# Fitting a nanobody to phosphoribosyl-ATP pyrophosphatase

The starting design is a 125-residue nanobody set against a largely helical face of phosphoribosyl-ATP pyrophosphatase from Pseudomonadota. All structures and outcomes here come from computation, with no affinity measured.

Target sequence: MSEFDALLKELYELVRERKDSGMNNSYTAALFKKGRSRIAQKVGEEAVETVIAAMKGDKKELIDESADLMFHLFVLLAEADVTLDEVIYELQKRRMKRDNDRD

Starting nanobody: QVQLVESGGGLVQAGGSLRLSCAASGRTDGIILMGWFRQAPGKEREFVAAIVWRLGNTYYADSVKGRFTISRDNAKNTVYLQMNSLKPEDTAVYYCAALVWLDDPPSGFGLSDYWGQGTQVTVSS

Numbering runs sequentially along each chain, without an antibody scheme. The binder's CDR1 and CDR2 lie along the target helix bearing L7, E10, L14 and R18. CDR3 touches that helix too, and reaches the target's N25 to T28 and the region around F71. Each step changes the template, meaning the best design so far.

## Step 1: V52G + W101L + F109W

In CDR2, V52 rests on the target's E10. In CDR3, W101 meets target L11, L14 and F71, and F109 meets Y27, D68, F71 and H72. Should this variant bind better or worse?

Better, by prediction, and it becomes the template. G52 only grazes E10, while the backbone of binder W53 gains a hydrogen bond to it. L101 keeps just L14. W109 packs on A67 and F71 and hydrogen-bonds to D68, which phenylalanine's ring cannot do. That bond may help, but the changes share the credit.

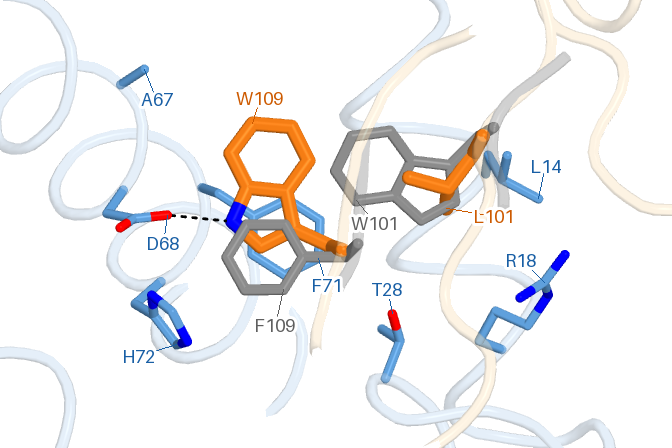
F109W and W101L near target L14, D68 and F71, with old side chains gray, new ones orange and target residues blue. Only one of the repeated predictions is pictured each time, with dashes for its possible hydrogen bonds; the text follows the consensus of the predictions, so the two can differ.

## Step 2: I32Y + L101N + D103E

I32 in CDR1 touches target E10 and L14, and L101 also touches L14. D103 in CDR3 pairs with target R18 and hydrogen-bonds along S26 to T28. What affinity change is expected?

A large decrease. No reliable pose emerges, so any explanation is tentative. Asparagine is a polar partner for L14, tyrosine may crowd the helix, and the longer glutamate may overshoot aspartate's partners.

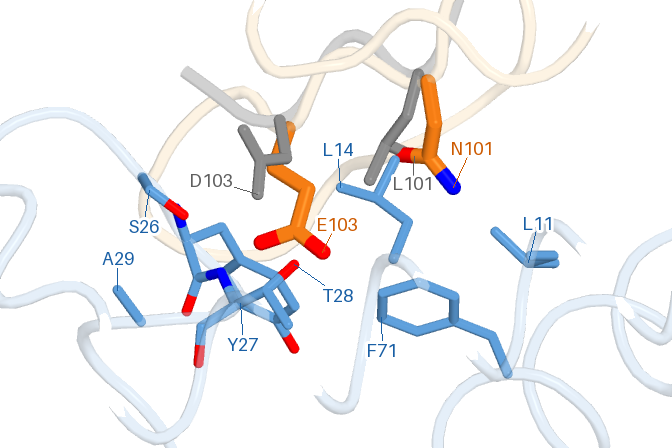
D103E and L101N, laid onto the template's pose, near target L14 and S26 to T28.

## Step 3: G108P + W109F

G108 in CDR3 brushes target Y27, while W109 contacts A67, D68 and F71. Is this pair a help, a hindrance or neither?

A predicted hindrance. P108 packs on Y27, and F109 keeps A67 and F71 but loses the bond to D68. This fits a useful role for tryptophan's ring NH, though proline may also constrain the loop.

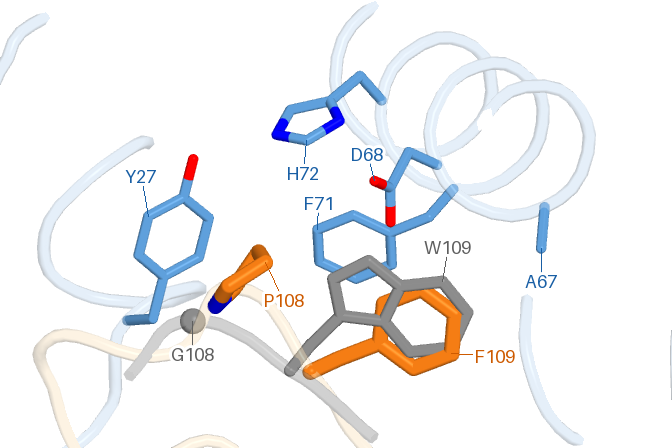
W109F and G108P near target Y27, D68 and F71.

## Step 4: G108H + L111E

G108 skims target Y27, and L111 in CDR3 sits on target L7. How should binding compare with the template's?

It is likely much impaired. H108 adds little contact, and E111 scarcely reaches L7 and L11. A carboxylate beside these leucines plausibly gives up water without finding a polar partner.

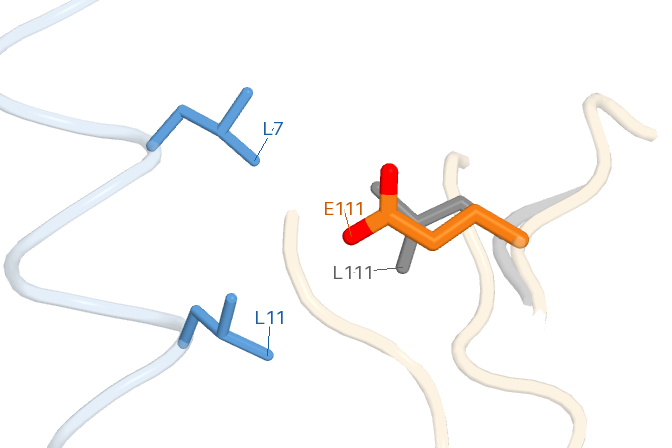
L111E beside target L7 and L11.

## Step 5: G108W + W109V

G108 is close to target Y27, and W109 lies on A67 and F71, bonded to D68. Does moving the tryptophan strengthen or weaken binding?

Predicted binding drops. W108 packs on Y27, A67, D68 and F71 and takes over the hydrogen bond, while V109 has no lasting contact. Similar contacts from the neighboring position apparently do not substitute, perhaps because the loop favors glycine at 108.

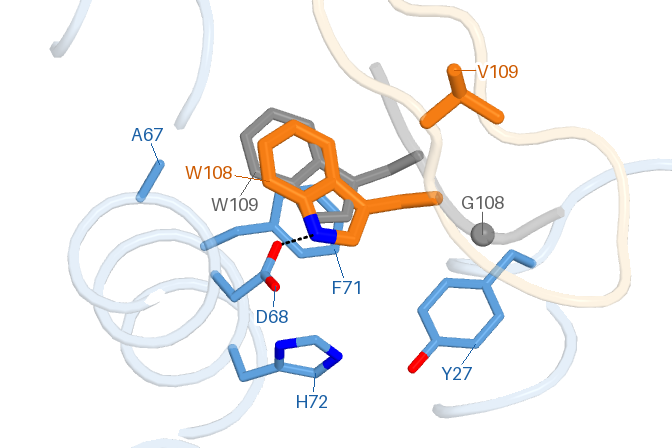
G108W and W109V near target Y27, A67, D68 and F71.

## Step 6: Y59L + L101D

Y59 in CDR2 covers target M1 and A6, and L101 touches L14. Which way is affinity expected to move?

Down, in the model. L59 contacts M1, S2 and E3. D101 stays against L14 and forms a salt bridge with target R18, but binder D29 loses its own. The new bridge may merely replace the old while putting charge against a leucine.

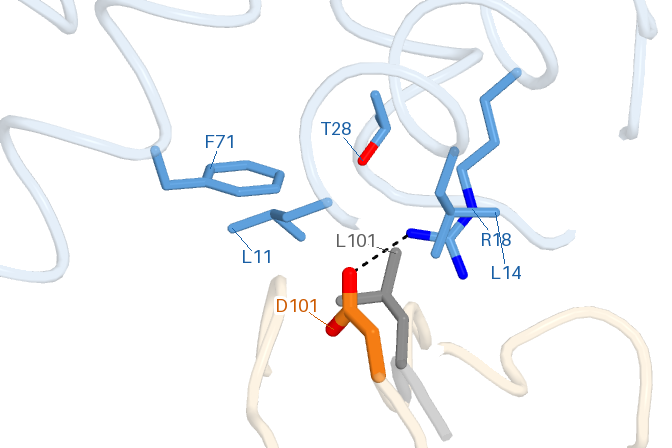
L101D near target L14 and R18.

## Step 7: D104S + L111W

D104 in CDR3 lightly touches target N25, and L111 packs on L7. What is the verdict on this pair?

A large hindrance, as computed. S104 remains marginal. W111 reaches both L7 and L11, but binder L99 loses L7. The bulky ring may disturb CDR3, though serine could contribute to the loss.

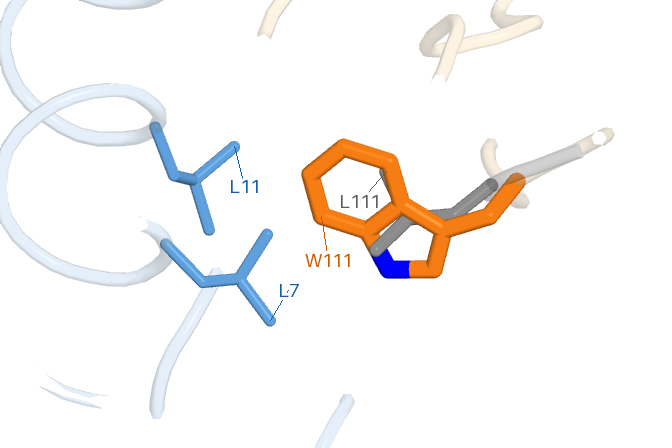
L111W beside target L7 and L11.

## Step 8: L55Y + L101F + D104H

L55 in CDR2 lies across target K9, E10 and E13. L101 meets L14, and D104 grazes N25. What binding outcome is expected?

Probably weaker than the template's. Y55 hydrogen-bonds to E13 but stops packing on E10, and H104 stays peripheral. F101 spreads over L11, L14, R18 and F71, while binder I32 and L99 lose L14 and L7 respectively. The ring may be displacing its neighbors.

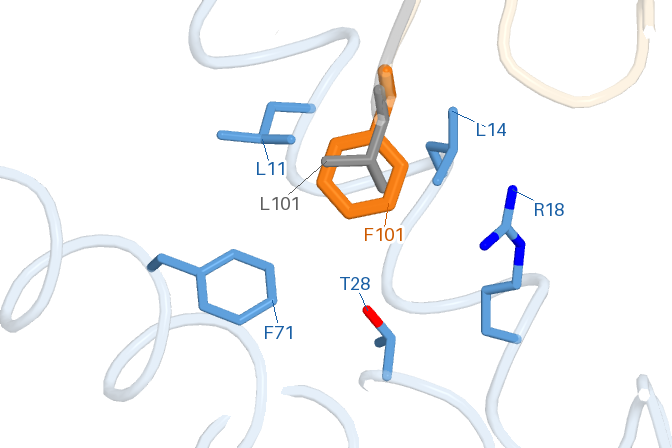
L101F near target L11, L14, R18 and F71.

## Step 9: G30L + L33V + L101F

In CDR1, G30 skims target L14 and R18, and L33 skims A6 and E10. L101 rests on L14. Is this variant a better or worse prospect?

Worse, with lower predicted affinity. L30 gains little and V33 has no stable contact. F101 again reaches L11 and F71, and binder L99 again leaves L7. Extra aromatic contact at 101 does not seem to pay, although neither step isolates it.

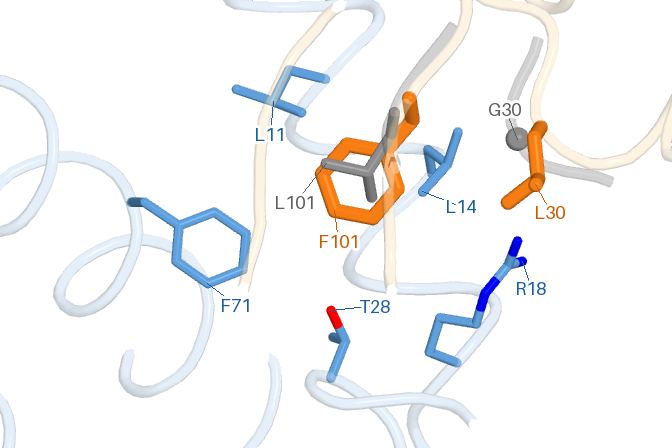
L101F and G30L near target L11, L14, R18 and F71.

## Step 10: I32L + L111I

I32 packs on target E10 and L14, and L111 on L7. What should swapping these isomers do to affinity?

An increase is predicted, and this becomes the template. L32 extends across L7, E10, L11 and L14, while I111 only brushes L7 and binder L99 loses it. Leucine branches farther from the backbone, which may let residue 32 fit the hydrophobic strip better, though the changes are not tested separately.

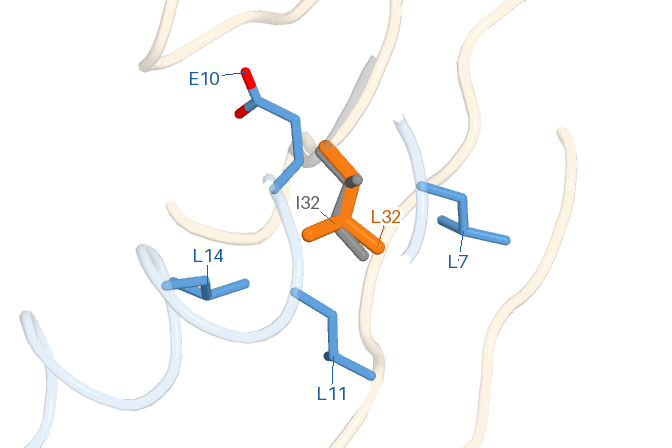
I32L against target L7, E10, L11 and L14.

## Step 11: L55D + L101I + G108W

L55 covers target K9, E10 and E13, L101 meets L14, and G108 grazes Y27. Do these changes help or hinder?

They hinder greatly, by prediction. D55 keeps the backbone hydrogen bond to E10 but loses its packing and brings negative charge close to that glutamate. Repulsion is a likely contributor. I101 retains L14, and W108 hardly touches Y27.

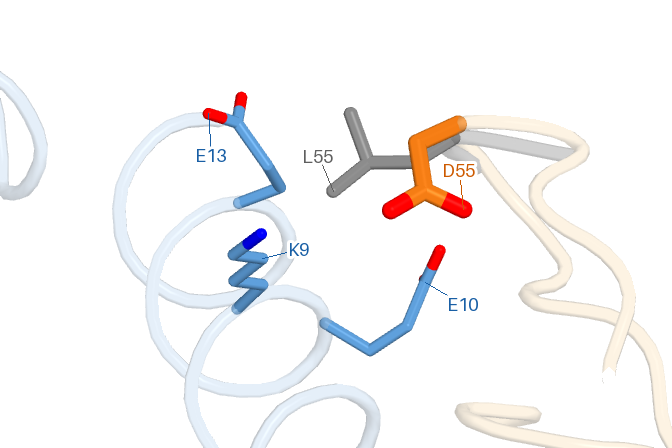
L55D beside target K9, E10 and E13.

## Step 12: D29V + G30A + P106K

D29 in CDR1 forms a salt bridge with target R18. G30 skims L14 and R18, and P106 in CDR3 skims Y27. How should this variant fare?

Binding is likely impaired. Valine cannot keep the bridge, A30 remains marginal, and K106 makes no sustained contact. Removing an acid and adding a base may suit the area around R18 and Y27 poorly, but the cause is not isolated.

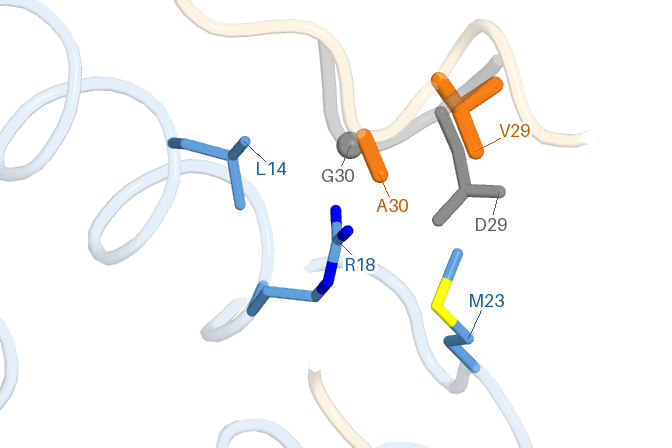
D29V and G30A near target L14, R18 and M23.

## Step 13: G30S + D113S

G30 lightly touches target L14 and R18, while D113 in CDR3 has no regular partner. Is binding expected to be better or worse?

Neither: it is predicted to be about the same, so the template stays. S30 hydrogen-bonds to R18, and binder D29 trades its salt bridge for a backbone hydrogen bond to that arginine. These exchanges may cancel. S113 remains out of contact.

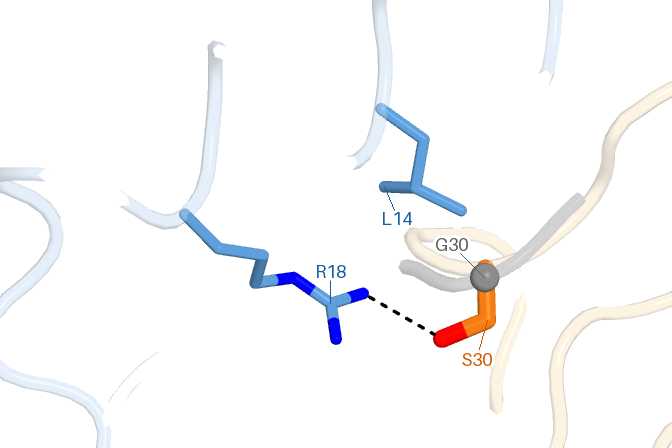
G30S near target L14 and R18.

## Step 14: L33F + P106E

L33 now packs on target L7, and P106 brushes Y27. What is the expected effect on affinity?

None to speak of, and the template is kept. F33 covers A6, L7 and E10, but binder L32 loses L7, so packing appears to be redistributed. E106 finds no steady partner.

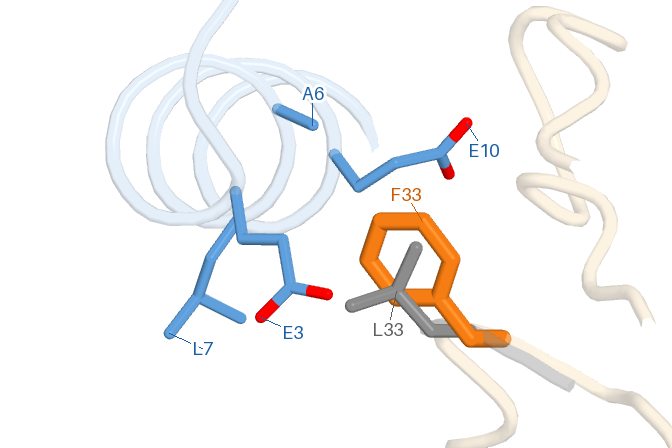
L33F near target A6, L7 and E10.

## Step 15: L32K + R54Y + L55Y

L32 spans target L7, E10, L11 and L14. R54 in CDR2 packs on E13 and L14 and pairs with E17, while L55 covers K9, E10 and E13. Help, hindrance or neither?

A severe predicted hindrance, with no dependable pose to inspect. Lysine would bring charge to the leucine strip, and tyrosine at 54 cannot form the E17 salt bridge. Either could matter, as could the bulk at 55.

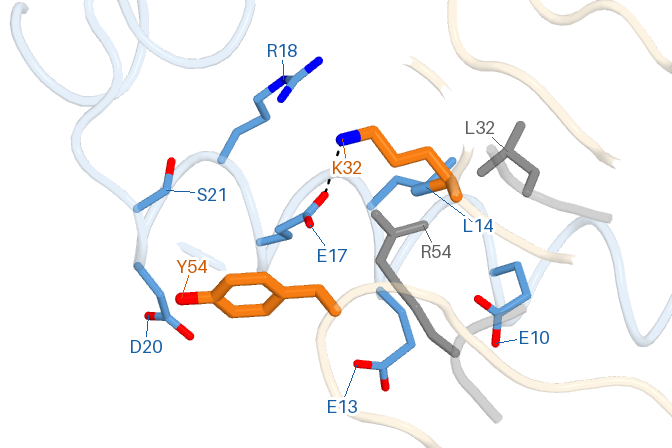
L32K and R54Y near target E10, L14 and E17.

## Step 16: G30Y + L101I + D104S

G30 grazes target L14 and R18, L101 packs on L14, and D104 now rests on N25. Where should binding stand against the template's?

Likely lower. Y30 reaches M23, I101 keeps L14, and S104 loosens from N25. Binder R54 comes near the like-charged target R18, but the contacts give no clear explanation.

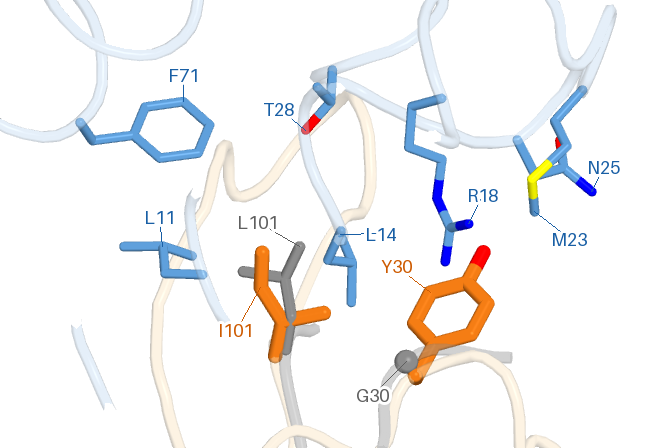
L101I and G30Y near target L14, R18 and M23.

## The resulting design

The best design is the step 10 template, carrying I32L + V52G + W101L + F109W + L111I. It is predicted to bind better than the start, with a confidently modelled interface.

Final sequence: QVQLVESGGGLVQAGGSLRLSCAASGRTDGILLMGWFRQAPGKEREFVAAIGWRLGNTYYADSVKGRFTISRDNAKNTVYLQMNSLKPEDTAVYYCAALVLLDDPPSGWGISDYWGQGTQVTVSS

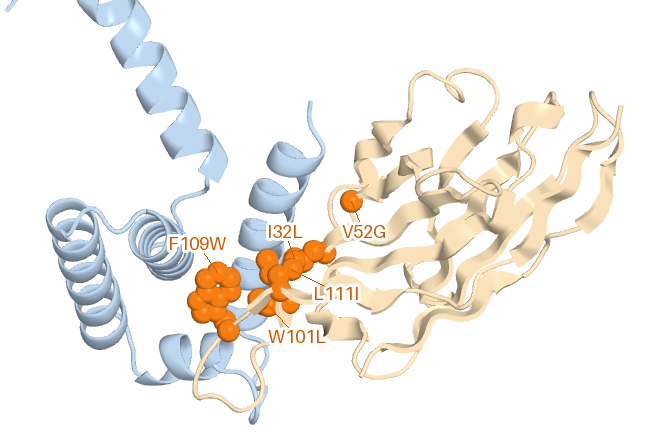
The final complex, with the target pale blue, the binder pale orange and side chains that differ from the start as orange spheres.

## What this target wants

The predictions favor moderate aliphatic side chains along the target's L7, L11 and L14: leucine at binder positions 32 and 101, and leucine or isoleucine at 111. They favor tryptophan at 109, lying on F71 and bonding to D68, with glycine beside it.

Around this core, the favored design keeps R54 paired with target E17, L55 across the helix, and CDR2 backbone bonds to E10. D103 ties target R18 to the S26 to T28 stretch. D29 also engages R18, though its salt bridge appears replaceable. Serine at 30 and 113, phenylalanine at 33 and glutamate at 106 look tolerated.

The predictions discourage charge against the leucine strip, an acid at 55 beside E10, and large rings at 101 or 111. Because changes come in groups, these preferences are inferences, and added contacts often fail to improve predicted binding.